Scientist: A proline juts from a loop of our target, a bacterial CheW-like domain-containing protein, and an 80-residue minibinder lies against it.

The target sequence is MMSDNGEKVFIEMGQRQREESDQDQTEETLSLLTFCIEKDWYCVPSSQVKEVTRIPKITPVPGTPDYILGVAHHSGEILSVIDIKPLIGLDKTILTEKSRLLISTIEDEPAGLLIEIVQDIIEITKGKIETYLSGAGSEQKGYLTGRIQIGEVILGILDLEKLLYLGKKS

The starting binder is NLEDKDVEEAVKFNKEIYLEGKKPEEEISEEEIDEYLEKIKKLLKSKKELLQFLEIVAPAVEKNPYLKERIEEFIKRVEQ

How do we judge an edit to the binder?

Colleague: Each trial is compared with the parent sequence, the best design so far. Both the structures and the changes in binding are computed by a model, not measured.

Scientist: Take Glu49Tyr/Phe53Leu. Glu49 hydrogen-bonds to target His73, and Phe53 rests on target Val61. Does the pair damage binding?

Colleague: It does; predicted binding suffers greatly. No reliable pose emerges, so neither the lost carboxylate nor the lost ring can be singled out.

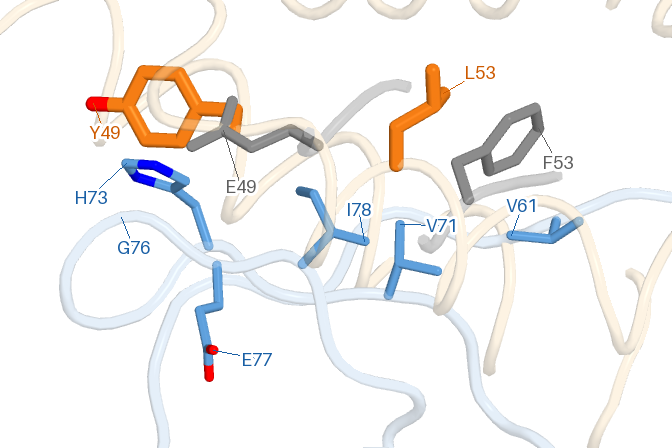
Glu49Tyr/Phe53Leu on the parent's pose, with old side chains gray, new ones orange, and target residues, including Val61 and His73, blue. Here and below, any dashes link polar atoms that lie close in one sampled model; only those that persist from model to model count as bonds in the text.

Scientist: Lys22 hydrogen-bonds to the target backbone at Thr64, Pro65 and Ile68, while Ile28 touches that jutting proline, Pro62. Does Lys22Phe/Ile28Thr disrupt association?

Colleague: Yes, severely in the model, which cannot place the binder with confidence. Phenylalanine's side chain cannot donate lysine's hydrogen bonds, which may contribute.

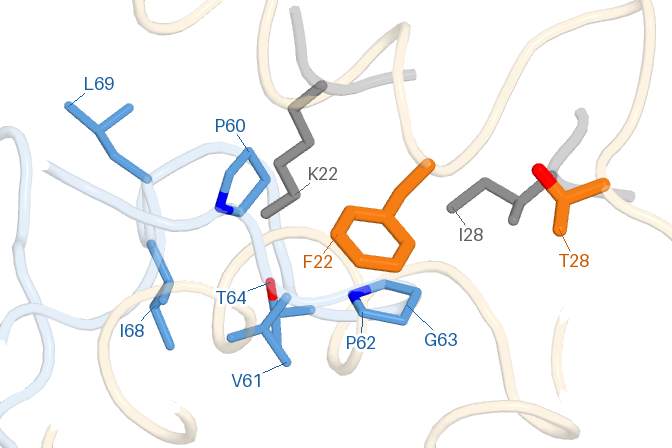
Lys22Phe/Ile28Thr on the parent's pose, near target Pro62, Thr64 and Ile68.

Scientist: Glu20 has no steady partner, Leu44 touches target Ile78, and Glu49 bonds to target His73. Does Glu20Asp/Leu44Lys/Glu49Asp hold on as well as before?

Colleague: No, it is predicted to hold far less well, with no settled pose. Putting charge beside Ile78 or shortening the reach to His73 could be responsible.

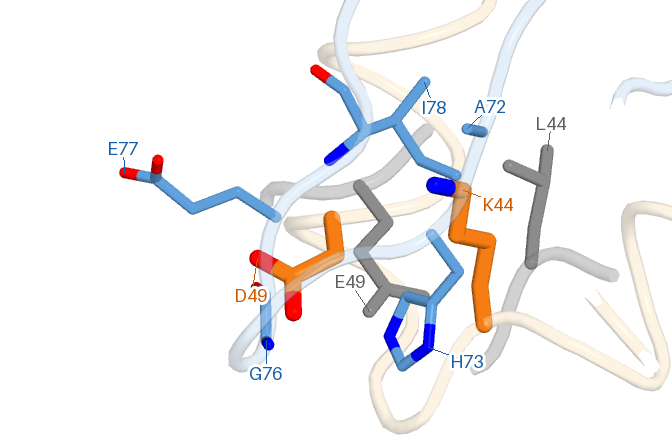
Glu49Asp and Leu44Lys on the parent's pose, near target His73 and Ile78.

Scientist: Ile33 grazes target Pro62, and Ile56 sits against target Val71 and Ser80. Assess whether Ile33Pro/Ile56Ala damages binding.

Colleague: It does; modelled binding drops sharply and the placement is uncertain. Proline may distort the binder's second helix, and alanine may leave a cavity.

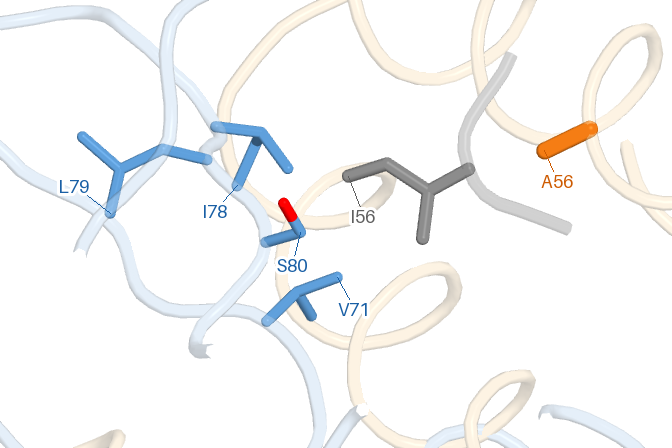
Ile56Ala on the parent's pose, facing target Val71 and Ser80.

Scientist: Phe13 leans on target Leu95, and Glu49 covers target Gly76 to Ile78 besides bonding to His73. Does Phe13Ile/Glu49Lys disrupt association?

Colleague: No, predicted association is about the same, and the parent sequence stays. The pose changes: Ile13 has no steady contact, while Lys49 touches Gly76 and Ile78. The His73 bond seems dispensable in that arrangement.

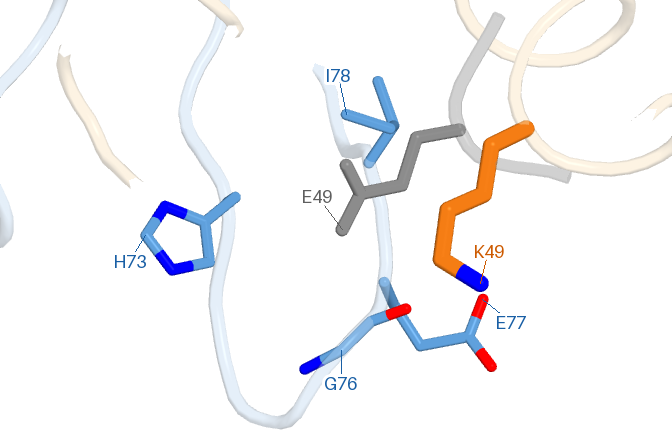
Glu49Lys beside target His73, Gly76, Glu77 and Ile78.

Scientist: In the binder's loops, Glu25 brushes target Gly63 and Leu44 meets target Ile78. Does Glu25Asp/Leu44Lys hold on as well?

Colleague: No, far less well in the prediction, and without a dependable pose. Both trials containing Leu44Lys fare badly, suggesting Ile78 prefers a nonpolar neighbor, though neither isolates that edit.

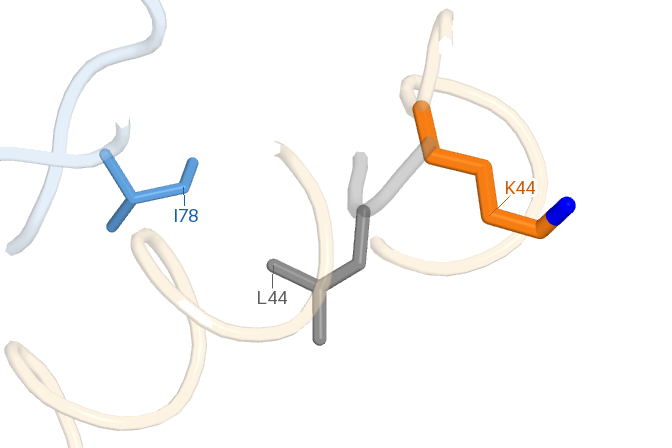
Leu44Lys on the parent's pose, beside target Ile78.

Scientist: Leu19 lacks a steady contact, Lys22 bonds to the target loop, and Leu44 meets target Ile78. Does Leu19Met/Lys22Asn/Leu44Phe damage binding?

Colleague: It does; computed binding suffers heavily, leaving no clear placement. Asparagine may be too short to replace lysine, or phenylalanine too bulky for leucine's spot.

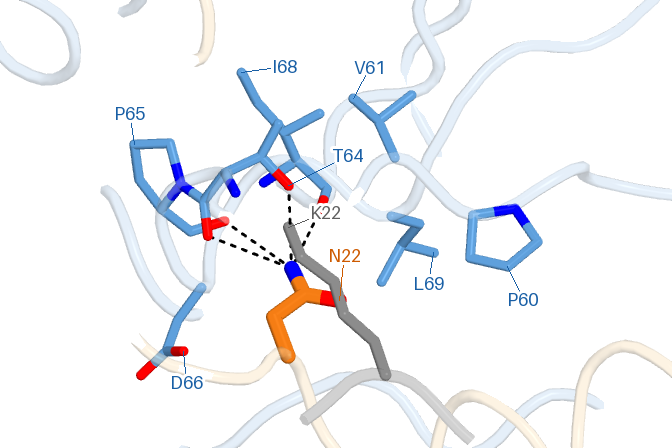
Lys22Asn near target Thr64, Pro65 and Ile68.

Scientist: Consider Ile17Pro/Lys22Arg/Lys48Arg. Ile17 skims target Ile58, Lys22 holds the loop, and Lys48 forms a salt bridge with target Glu77. Is association disrupted?

Colleague: Yes, the predicted loss is large and the pose unresolved. Both arginines preserve charge, so proline in the first helix is a natural suspect, but arginine's shape could also matter.

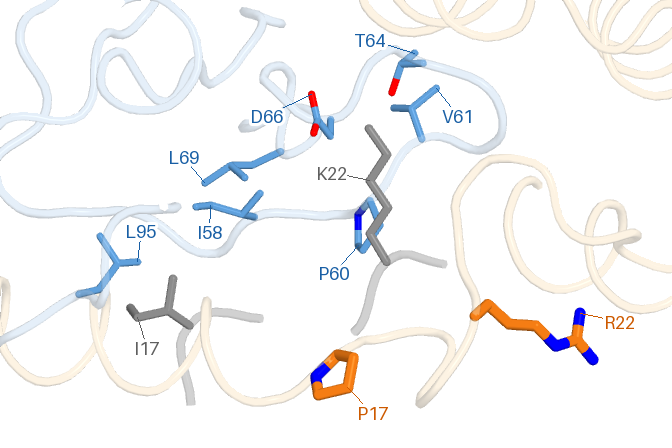
Lys22Arg and Ile17Pro on the parent's pose, near target Ile58 and Thr64.

Scientist: In that helix, Phe13 touches target Leu95 and Leu19 has no regular partner. Does Phe13Tyr/Leu19Glu hold on as well?

Colleague: Yes, and even better by prediction, so it becomes the parent sequence. Tyr13 lies against target Lys57, and Glu19 grazes target Lys92, Ile94 and Leu95. Binder Val7, Val11 and Tyr18 gain contacts with target Glu97, Leu95 and Asp83, respectively. A more polar ring and an acid may suit those lysines, but the credit cannot be divided.

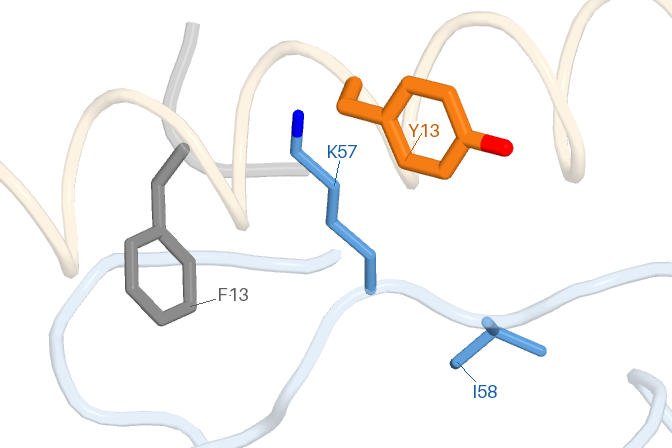
Phe13Tyr near target Lys57 and Ile58, with the old binder laid onto the new pose.

Scientist: Lys22 now bonds to target Thr64 and Ile68, and Glu25 brushes target Gly63. Assess whether Lys22Tyr/Glu25Val damages binding.

Colleague: It does; predicted binding suffers. Tyr22 contacts target Pro60 and Leu69, bonding to the latter's backbone, and Val25 covers target Pro62 and Gly63. Binder Phe53 loses target Val61. The new packing apparently cannot repay what is lost.

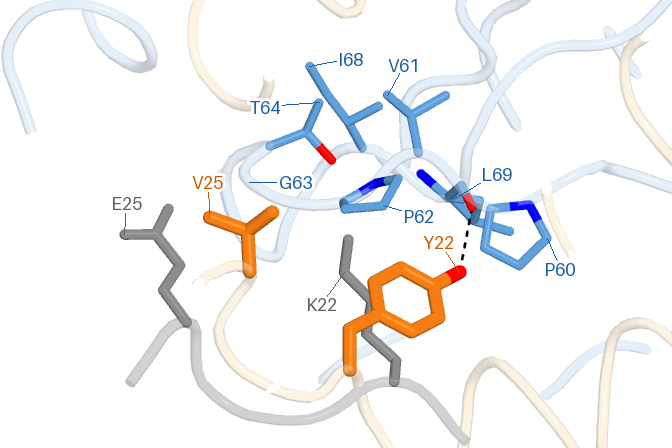
Lys22Tyr/Glu25Val near target Pro60, Pro62, Gly63 and Leu69.

Scientist: Asp4 just reaches target Arg54, and Phe53 rests on target Val61. Does Asp4Tyr/Phe53His disrupt association?

Colleague: Yes, strongly in the model, with no trustworthy pose. Polar histidine may suit valine poorly. Leucine here also came with a large loss, hinting that phenylalanine's size matters too.

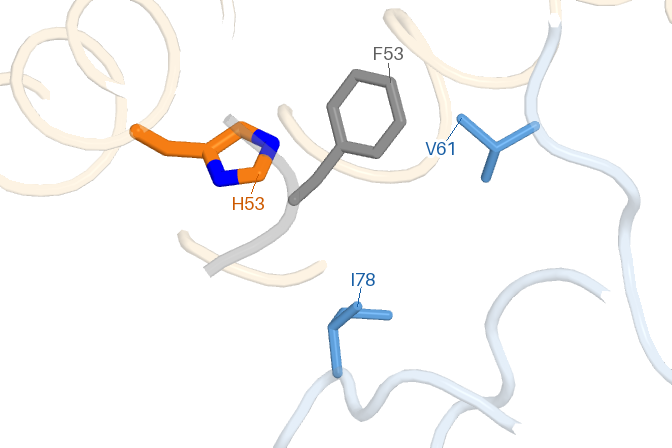
Phe53His on the parent's pose, near target Val61 and Ile78.

Scientist: Lys15 bonds to the backbone of target Leu95, Gln52 to that of target Ile78, and Leu67 touches target Pro62. Does Lys15Glu/Gln52Lys/Leu67Thr hold on as well?

Colleague: No, it is expected to hold far less well, and its position is unclear. Both backbone bonds are at risk, but any of these edits could be responsible.

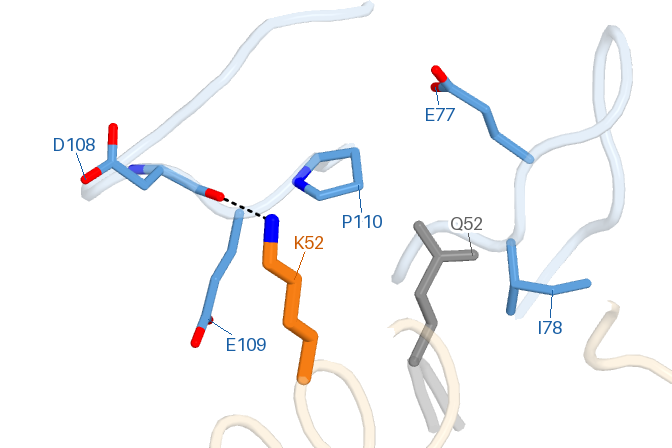
Gln52Lys near target Glu77, Ile78 and Glu109.

Scientist: Ile17 touches target Pro60, Tyr36 spans target Pro60 and Pro62, and Glu49 bonds to target His73. Does Ile17Arg/Tyr36Gln/Glu49Met damage binding?

Colleague: It doesn't; predicted binding improves, and all three enter the parent sequence. Arg17 and Gln36 keep the proline contacts, while Met49 lies across target His73, Gly76, Glu77 and Ile78. Binder Gln52 gains a hydrogen bond to Glu77, and binder Leu37 and Leu43 reach target Pro62 and Thr59. Replacing an acid beside Glu77 with a flexible nonpolar chain plausibly helps, though that edit isn't isolated.

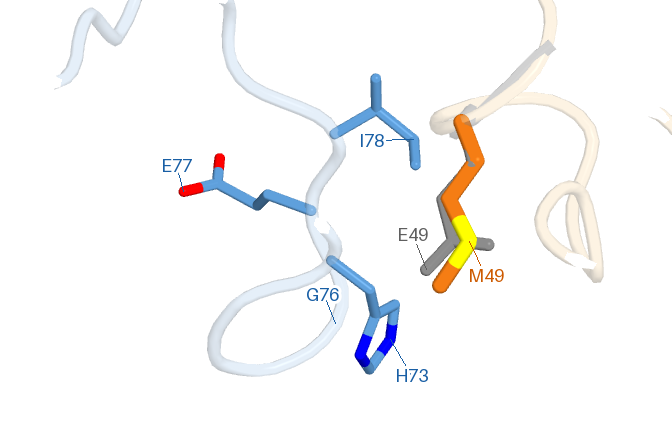
Glu49Met against target His73, Gly76, Glu77 and Ile78.

Scientist: Ala10 skims target Ile55 to Lys57, Lys15 bonds to target Leu95, and Pro24 has no steady partner. Does Ala10Ser/Lys15His/Pro24Ala disrupt association?

Colleague: Yes, modelled association falls steeply. Without a credible pose the cause is unclear; histidine may not reach Leu95, or losing proline may loosen the binder's loop.

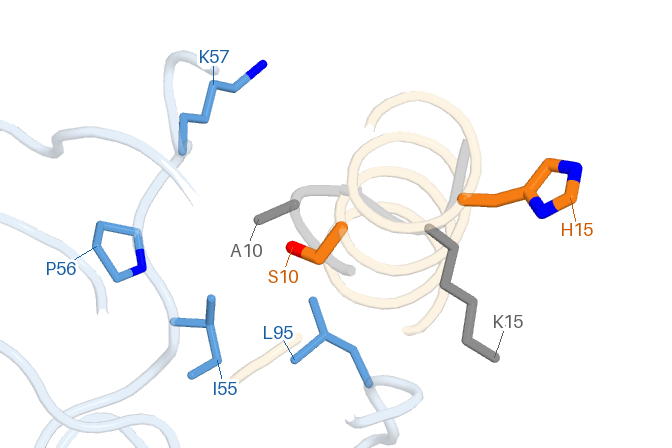
Ala10Ser and Lys15His near target Pro56, Lys57 and Leu95.

Scientist: Glu25 now makes no steady contact, and Ala60, in the third helix, touches target Gly63. Does Glu25Val/Ala60Ser hold on as well?

Colleague: Yes, and even better in the prediction, making it the parent sequence. Val25 rests on Gly63 and Ser60 hydrogen-bonds to its backbone, which glycine probably leaves accessible. Either could help. Binder Ala10 and Val11 also gain contacts, although Lys15 loses its bond to target Leu95.

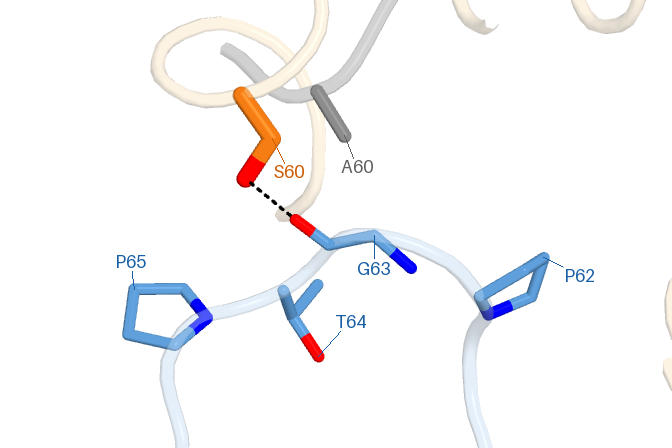
Ala60Ser beside target Pro62, Gly63 and Thr64.

Scientist: Asn14 bonds to the backbone of target Pro56 and Ile58, while Glu35 has no lasting contact. Assess whether Asn14Arg/Glu35Lys damages binding.

Colleague: It doesn't; predicted binding is about level, and the parent sequence stays. Arg14 merely grazes Ile58, and Lys35 finds no partner. The contacts don't explain why losing those bonds costs so little.

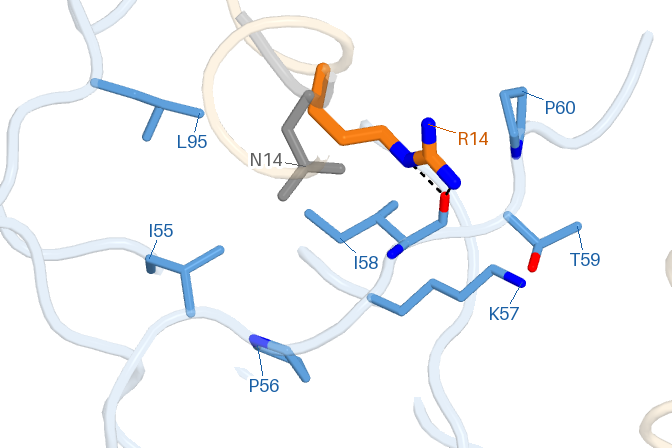
Asn14Arg near target Pro56, Lys57 and Ile58.

Scientist: And Asn14Arg/Lys22Tyr? Asn14 makes those same bonds, and Lys22 bonds to target Thr64, Pro65 and Ile68. Is association disrupted?

Colleague: Yes, predicted association is far weaker. Arg14 moves onto target Leu95, and Tyr22 keeps only the backbone bond to Thr64. Since Asn14Arg is tolerated alongside Glu35Lys, losing the lysine is the likelier cause.

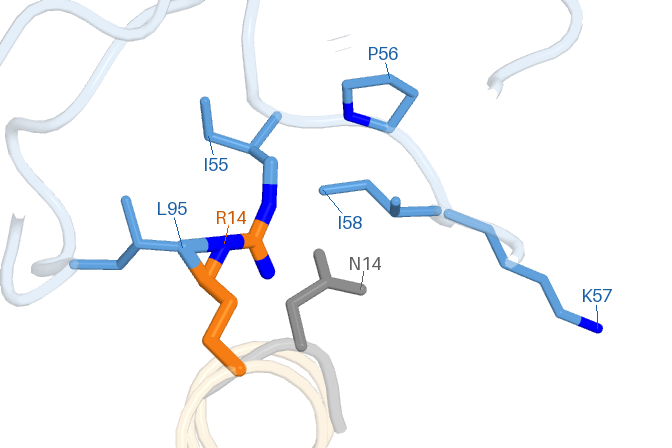
Asn14Arg near target Pro56, Ile58 and Leu95.

Scientist: Tyr13 lies on target Lys57, next to Asn14 and its backbone bonds. Does Tyr13Gly/Asn14Leu hold on as well?

Colleague: No, far less well in the model, with no definite pose. Glycine removes the ring and may weaken the helix, while leucine's side chain cannot hydrogen-bond.

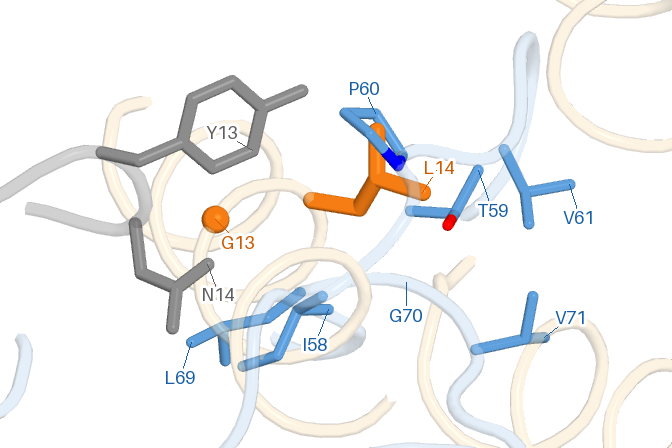
Tyr13Gly/Asn14Leu on the parent's pose, near target Ile58, Thr59 and Pro60.

Scientist: Which design comes out best overall?

Colleague: The one carrying Phe13Tyr/Ile17Arg/Leu19Glu/Glu25Val/Tyr36Gln/Glu49Met/Ala60Ser. It is predicted to bind far better than the start, with a confidently modelled interface.

Its sequence is NLEDKDVEEAVKYNKERYEEGKKPVEEISEEEIDEQLEKIKKLLKSKKMLLQFLEIVAPSVEKNPYLKERIEEFIKRVEQ

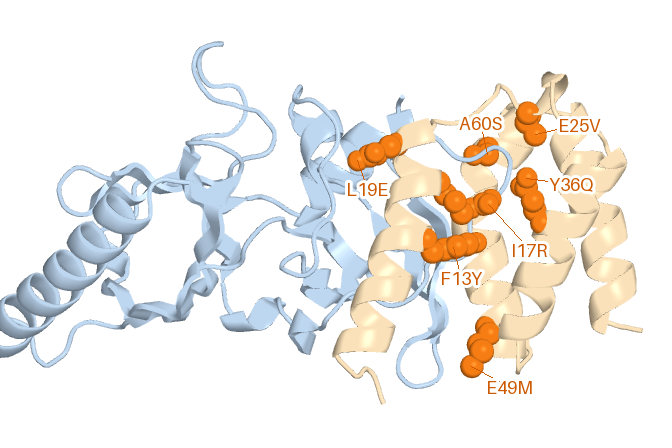
The whole final complex, with the target pale blue, the binder pale orange, and side chains that differ from the start as orange spheres.

Scientist: So what does this target want from a binder?

Colleague: The predictions favor hydrogen-bond donors facing the backbone of its proline-rich loop: binder Lys22 toward Thr64, Pro65 and Ile68, and the small Ser60 toward Gly63. They favor nonpolar cover nearby, with binder Val25 on target Gly63, Phe53 on Val61, Ile56 on Val71, Leu44 on Ile78, and Met49 against His73 and Ile78. Around that, binder Tyr13 meets target Lys57, Asp4 pairs with Arg54, and Lys48 and Gln52 engage Glu77.

They disfavor replacing Lys22, charging position 44, shrinking positions 53 or 56, and putting proline or glycine into the binder's helices. Because the edits all come in groups, each of these preferences remains an inference.